# A nanobody against a Fido domain-containing protein

The nanobody covers a patch of helices and loops on a Fido domain-containing protein from Actinomycetota. An acidic stretch near the target's N-terminus runs beside helices that expose both hydrophobic and charged side chains. All structures and outcomes here are computed predictions about the interface, not measurements.

Target sequence: MTDPVEFLDLDDLIALAARLLGDPPPVRDVGLLAAAVARPQTTVGEHDAYPTTWQKAAALLQSVVNNHALIDGNKRLGWLATAVFLEINGRSVANASNEDVYRLVMTVASGPTDLAVIADALEAFAAGDGA

Starting nanobody: EVQLVESGGGVVQPGRSLRLSCAASGFLVSENAMHWVRQAPGKGLEWIGYIINLGFTRYNPSLKSLVTISRDDSTNTLYLQMNSLRAEDTAIYYCAKAKPNGNLFSRLRAIEYWGKGTLVTVSS

Predicted structure:
């Protein structure tokens, strides 16, 4: 049983980018941005490719950071979009330290990263590391 | 004690704009998901939109071009800007506080506190 998920759409990402980076936002390729925001909803057959909310968030982060749809600010938008996605789904990561967030985002940006590693890190942020 | 007090309602001519306020006490609007909801005479509740602690807003698609939700964290006040008002926008407008850590997909079902409402009448 999966809970209903509140997804972001292209208009949401454009609005977030405009707030973060200026209006109009520095979009190089709107199609790549649309692909990034759609990735969490990918299915294989009749099943989600990313079954958990954490895996969906990880896919969003990875795609926004690495699709390079913006001229600048892809890492910042990637994190903001992921934090918003988790927040609206009741899984706030607002208490994550800036250092931990920076480390995760730089790891994601530096090459292919196992989605499970990203998802586990996001889940740990929401739990406050149990600390 | 949580309180939500809407104001700024009244009679307005079609085509005009109106800004509603919601003064909150007992919690911080900056730390919570907040909704605007309206109810036209004889109709059910219609969700307008929400704003979350990160400033992200989402709107009912049928109203998206006509409304803007904002907040002022220093005065703990939520706002609804409405443009190009029509007769069908006549309604009681409510601000509402969502349950903490609730899934916002549920819209109205995840609301824990409601304001008393402010009446907006759009008369030609």

Numbering is sequential along each chain and follows no antibody scheme. Each round makes one or more swaps in the working design, the best nanobody so far, and is compared with it.

## Around the target's acidic N-terminal stretch

Round 1 tries Y50N+F105H. In CDR2, Y50 hydrogen-bonds to target E6 and rests on I88, while F105 in CDR3 lies against target P4 and E6. The pair is predicted to diminish binding sharply and is dropped. H105 touches target D3 and P4 and hydrogen-bonds to E6, but N50 has no lasting partner, and binder F56 loses target L8 and I88. Lost packing may be responsible, though this round cannot separate the swaps.

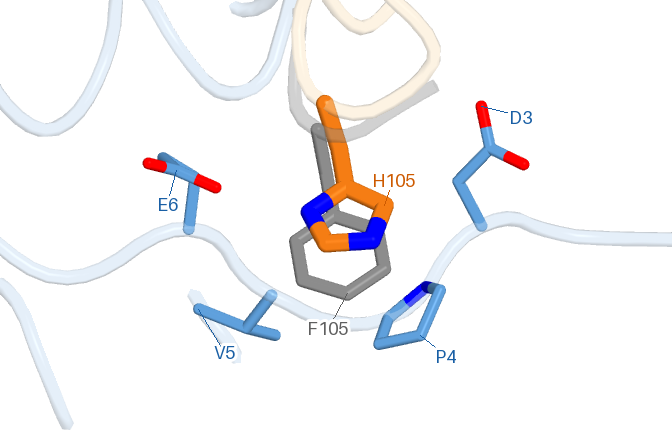
F105H beside target D3, P4, V5 and E6, with the old side chain gray, the new one orange and target residues blue. Each close-up shows one of several predicted models, with close polar atoms joined by dashes; only those that persist from model to model count as bonds in the text.

Round 2 makes R58L in CDR2. The arginine lies along target E6, forms salt bridges with E6 and D12, and hydrogen-bonds to the F7 backbone. By the model, the variant is far less likely to bind, so R58 stays. No reliable pose emerges, but leucine plausibly fails to complement these acidic neighbors.

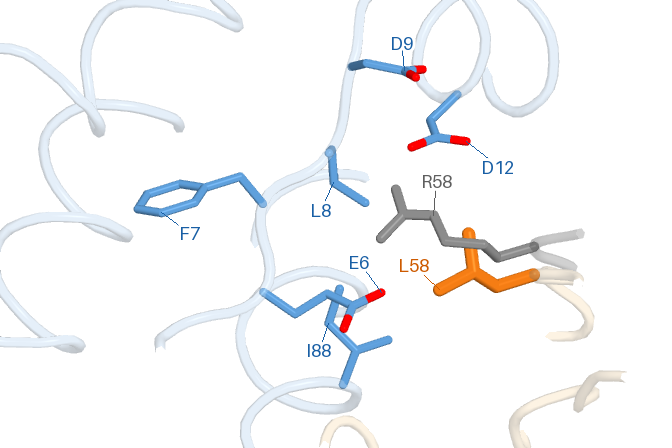
R58L near target E6, F7, D9 and D12.

Round 3 replaces the same arginine, the partner of target E6, F7 and D12, through R58K. This swap is expected to help and enters the working design. Lysine keeps the D12 salt bridge and still lies along E6, while binder L54 gains contact with target E87. Positive charge seems to be what matters, although the contacts do not clearly explain lysine's advantage.

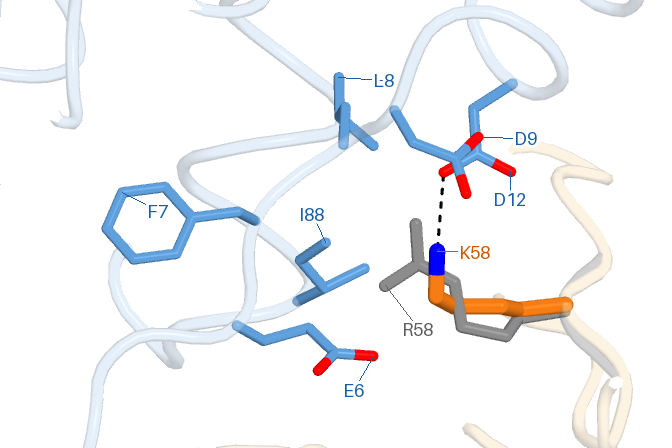
R58K near target E6, F7, D9 and D12.

Round 4 tests S106R in CDR3, where serine only grazes target D3. Predicted binding is essentially unchanged, and serine stays. The arginine forms a salt bridge with D3, while binder L54 loses target E87. A charge pair at the rim may barely repay the cost of shedding water.

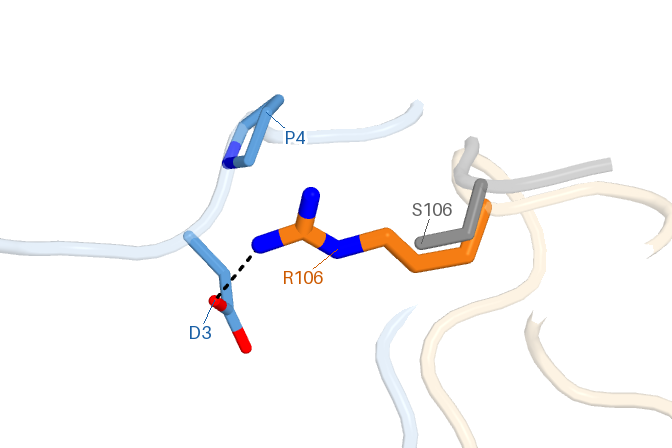
S106R beside target D3 and P4.

Round 5 applies Y50N alone, replacing the tyrosine that spans target E6 and I88. The swap is computed to be highly unfavorable and is set aside. The model cannot place this variant with confidence. Asparagine is probably too short to provide both the hydrogen bond and the ring's packing.

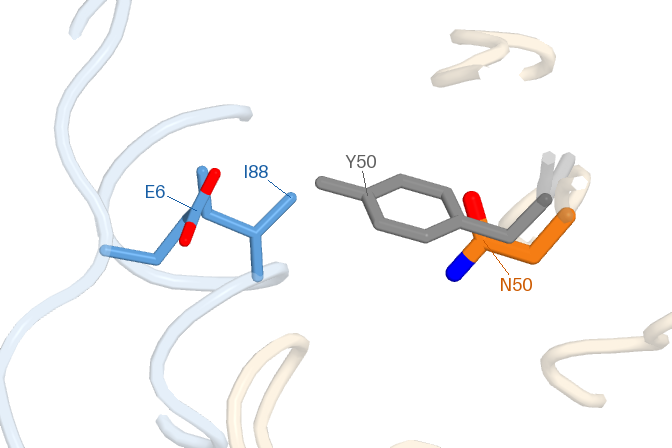
Y50N with target E6 and I88.

## The helix end at target I88 and its surroundings

Round 6 combines N103S+L104I in CDR3. N103 touches target D3 and hydrogen-bonds to N89 and the P4 backbone. L104 rests on target I88, and their backbones share a hydrogen bond. Together the swaps are expected to hurt badly, and neither is kept. I104 preserves both I88 contacts, but S103 only brushes the target. Binder Y50 and G55 lose their hydrogen bonds to target E6 and R19, respectively, and K58 slips off E6. The shorter serine may loosen the loop, though isoleucine's branching could also contribute.

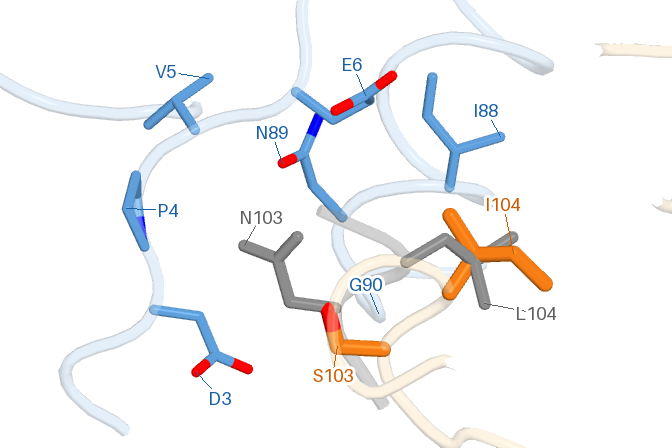
N103S+L104I among target D3, P4, I88 and N89.

Round 7 makes N53Y in CDR2, where asparagine touches and hydrogen-bonds to target E87. The model finds this variant less likely to bind, so N53 remains. Tyrosine lies against E87 without the hydrogen bond, and binder L54 loses its E87 contact. A compact amide appears to fit this carboxylate better.

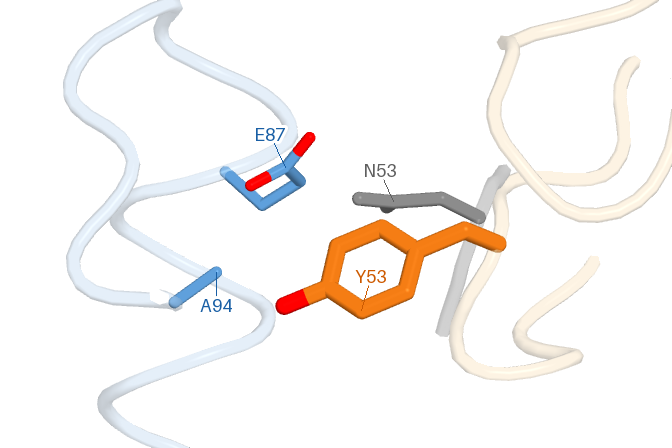
N53Y beside target E87 and A94.

Round 8 tries R109L at a CDR3 position with no persistent target contact. The computed effect is neutral, and the swap is not adopted. Leucine makes no steady contact either, which suggests that the position lies outside the interface.

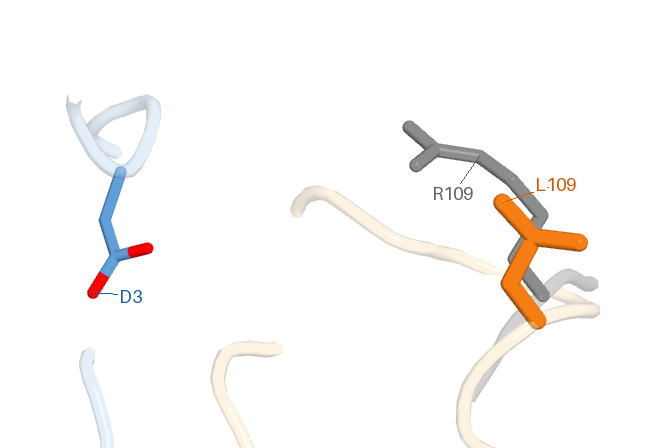
R109L with target D3.

Round 9 introduces L104Y, where leucine meets target I88 through both side chain and backbone. It is predicted to diminish binding, and leucine stays. Tyrosine retains both interactions, so the contacts leave the decline unexplained. Its larger, more polar ring may fit less comfortably.

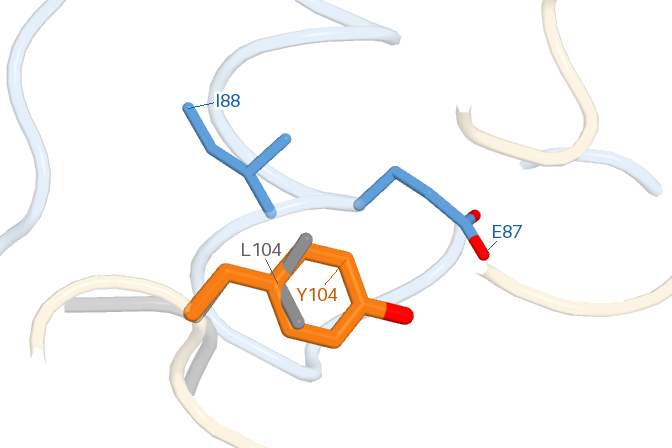
L104Y beside target E87 and I88.

## The helical face and neighboring loop

Round 10 pairs G55Q+F56W in CDR2. The G55 backbone hydrogen-bonds to target R19, and F56 nestles among target L8, D12, L16, V84 and I88. The combination is computed to be strongly unfavorable and is discarded. Q55 only skims R19, and W56 gains target A15 but loses L8 and I88. Binder L54 and K58 also lose their packing against target E87 and E6, respectively. Tryptophan may be too large for the hollow, or the turn may need glycine's flexibility, but neither swap is tested alone.

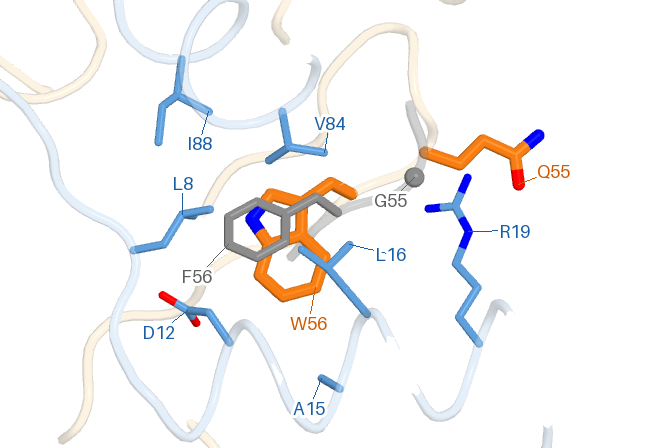
G55Q+F56W among target L8, D12, A15, L16, R19, V84 and I88.

Round 11 puts L104W in place of the leucine on target I88. A steep fall in binding is predicted, so the working design stands. Tryptophan still touches I88 but loses the backbone hydrogen bond. Binder G55 also loses its bond to target R19, and K58 its packing against target E6. Taken with L104Y, this suggests that added bulk increasingly disturbs the fit.

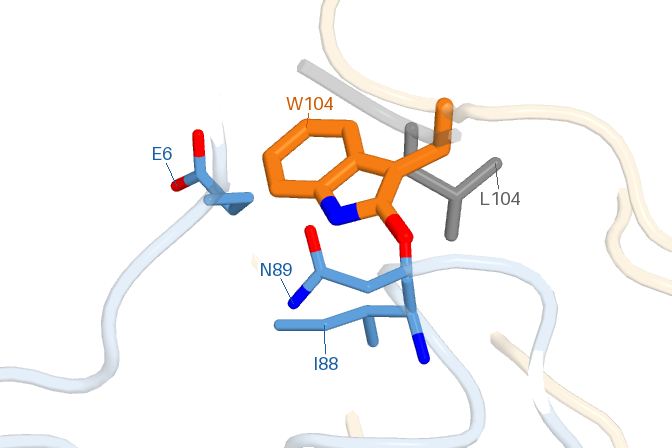
L104W near target E6, I88 and N89.

Round 12 tests Y50A, removing the phenol that reaches target E6 and I88. This variant is much less likely to bind, by the model, and is dropped. Alanine holds no steady contact with the target. As with asparagine, a shorter side chain apparently cannot replace the ring and its hydroxyl.

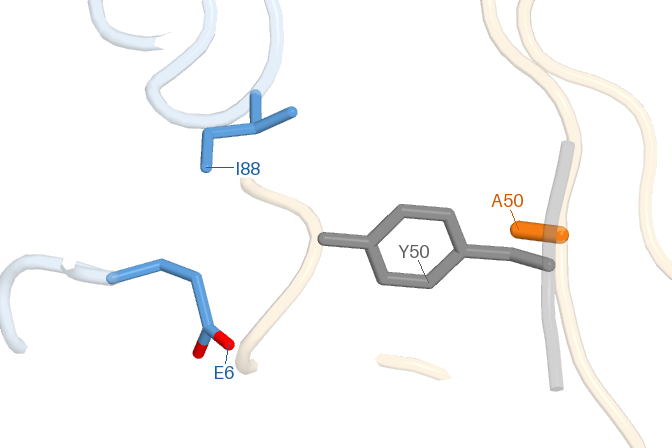
Y50A with target E6 and I88.

Round 13 makes S106L at the serine that grazes target D3. The swap is predicted to boost binding and joins R58K in the working design. Leucine only brushes target P4, too little contact to explain the gain with confidence. A nonpolar side chain may suit the nearby proline ring.

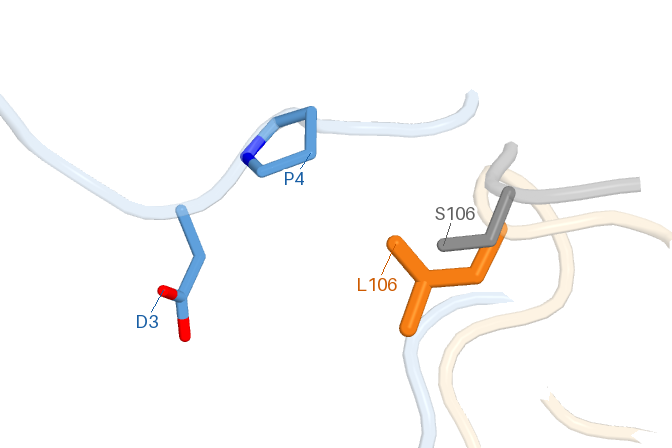
S106L beside target D3 and P4.

Round 14 tries L54D in CDR2. The leucine covers target A83 and V84, while its backbone hydrogen-bonds to target R19. The swap is expected to hurt severely and is not kept. No dependable pose is found. The likely cost is burying a negative charge against a nonpolar patch close to target E87.

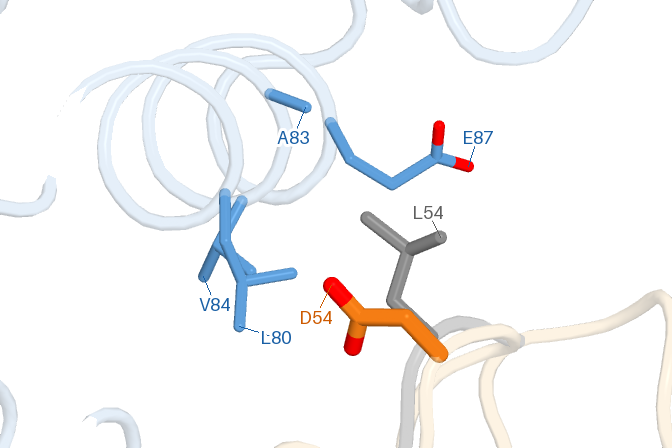
L54D laid onto the earlier design's pose, near target L80, A83, V84 and E87.

## CDR3 along target P4 to E6

Round 15 applies R107G to an arginine that forms a salt bridge with target E6. The computed result is very unfavorable, so R107 stays. Glycine has no lasting target contact, and binder K58 no longer lies against E6. Losing the charge pair probably matters, and extra loop flexibility may add to the cost.

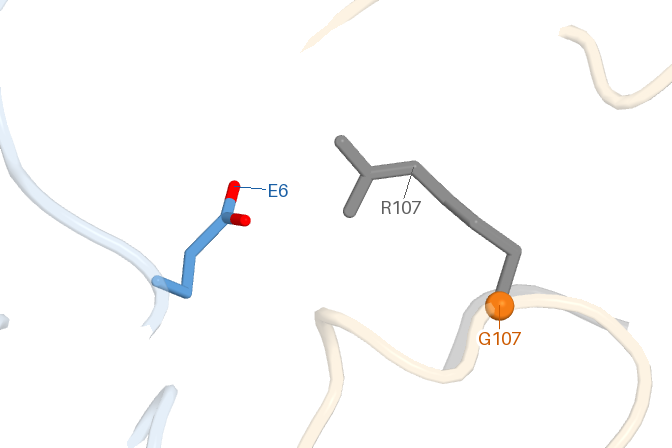
R107G with target E6.

Round 16 combines F105Y+L106F. F105 lies across target P4, V5 and E6, while L106 just reaches P4. The model makes this variant more likely to bind, and both swaps are carried forward. Y105 keeps the same partners, and F106 now sits against P4. Fuller packing on the proline is a plausible reason, but neither swap can be credited alone.

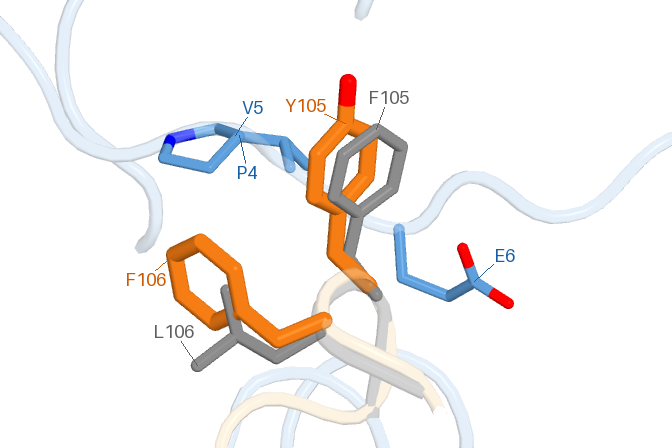
F105Y+L106F beside target P4, V5 and E6.

Round 17 tests N103A, where asparagine hydrogen-bonds to the target's P4 backbone and touches N89. It is predicted to diminish binding greatly, and N103 is retained. Alanine keeps the N89 contact but loses the hydrogen bond. The serine of round 6 also lacks that bond, which suggests that it helps anchor CDR3.

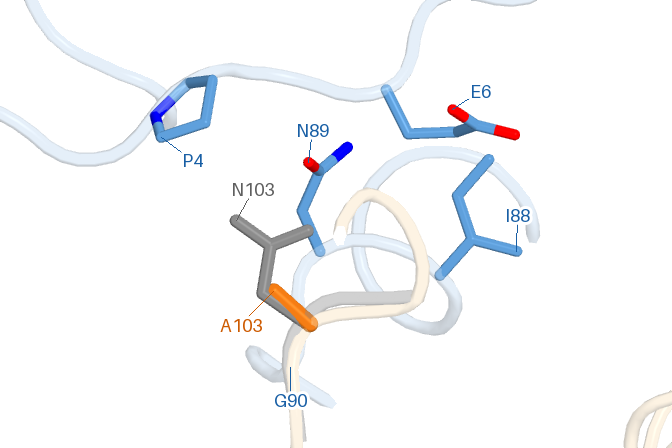
N103A among target P4, E6, I88, N89 and G90.

## The interface as a whole

The best design comes from round 16 and differs from the start by R58K+F105Y+S106F. By the model, it is far more likely to bind than the starting nanobody. Its interface is confidently predicted and includes a salt bridge from framework K64 to target D11.

Final nanobody: EVQLVESGGGVVQPGRSLRLSCAASGFLVSENAMHWVRQAPGKGLEWIGYIINLGFTKYNPSLKSLVTISRDDSTNTLYLQMNSLRAEDTAIYYCAKAKPNGNLYFRLRAIEYWGKGTLVTVSS

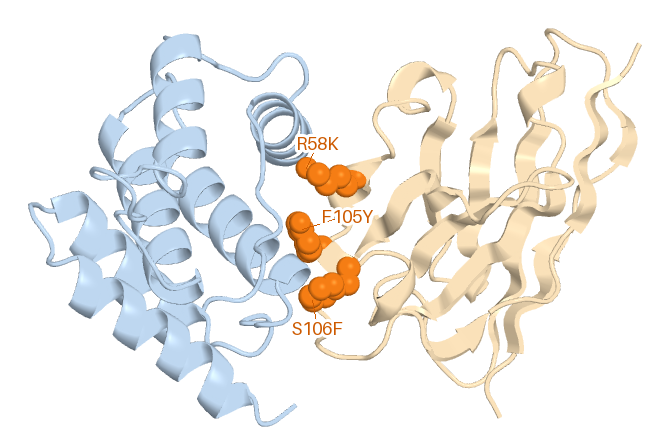
The whole final complex, with the target pale blue, the binder pale orange and the side chains changed by R58K+F105Y+S106F as orange spheres.

The predictions favor a binder that covers the target's hydrophobic helical face and meets its acidic residues with positive charge. In CDR2, that means Y50 spanning target E6 and I88, a compact amide at 53 for target E87, and a nonpolar L54 on target A83 and V84. G55 and F56, tested only together, are best kept. Position 58 favors a cation near target D12, with lysine ahead of arginine.

In CDR3, the model favors N103 for its bond to the target's P4 backbone, leucine at 104 against target I88, and R107 paired with target E6. Aromatic rings at 105 and 106 together suit the surface around target P4. An added salt bridge from 106, or leucine at 109, brings no predicted gain. The changes to avoid, by these predictions, are shortening 50 or 103, placing large rings at 53 or 104, putting an acid at 54, and removing the positive charge at 58 or 107.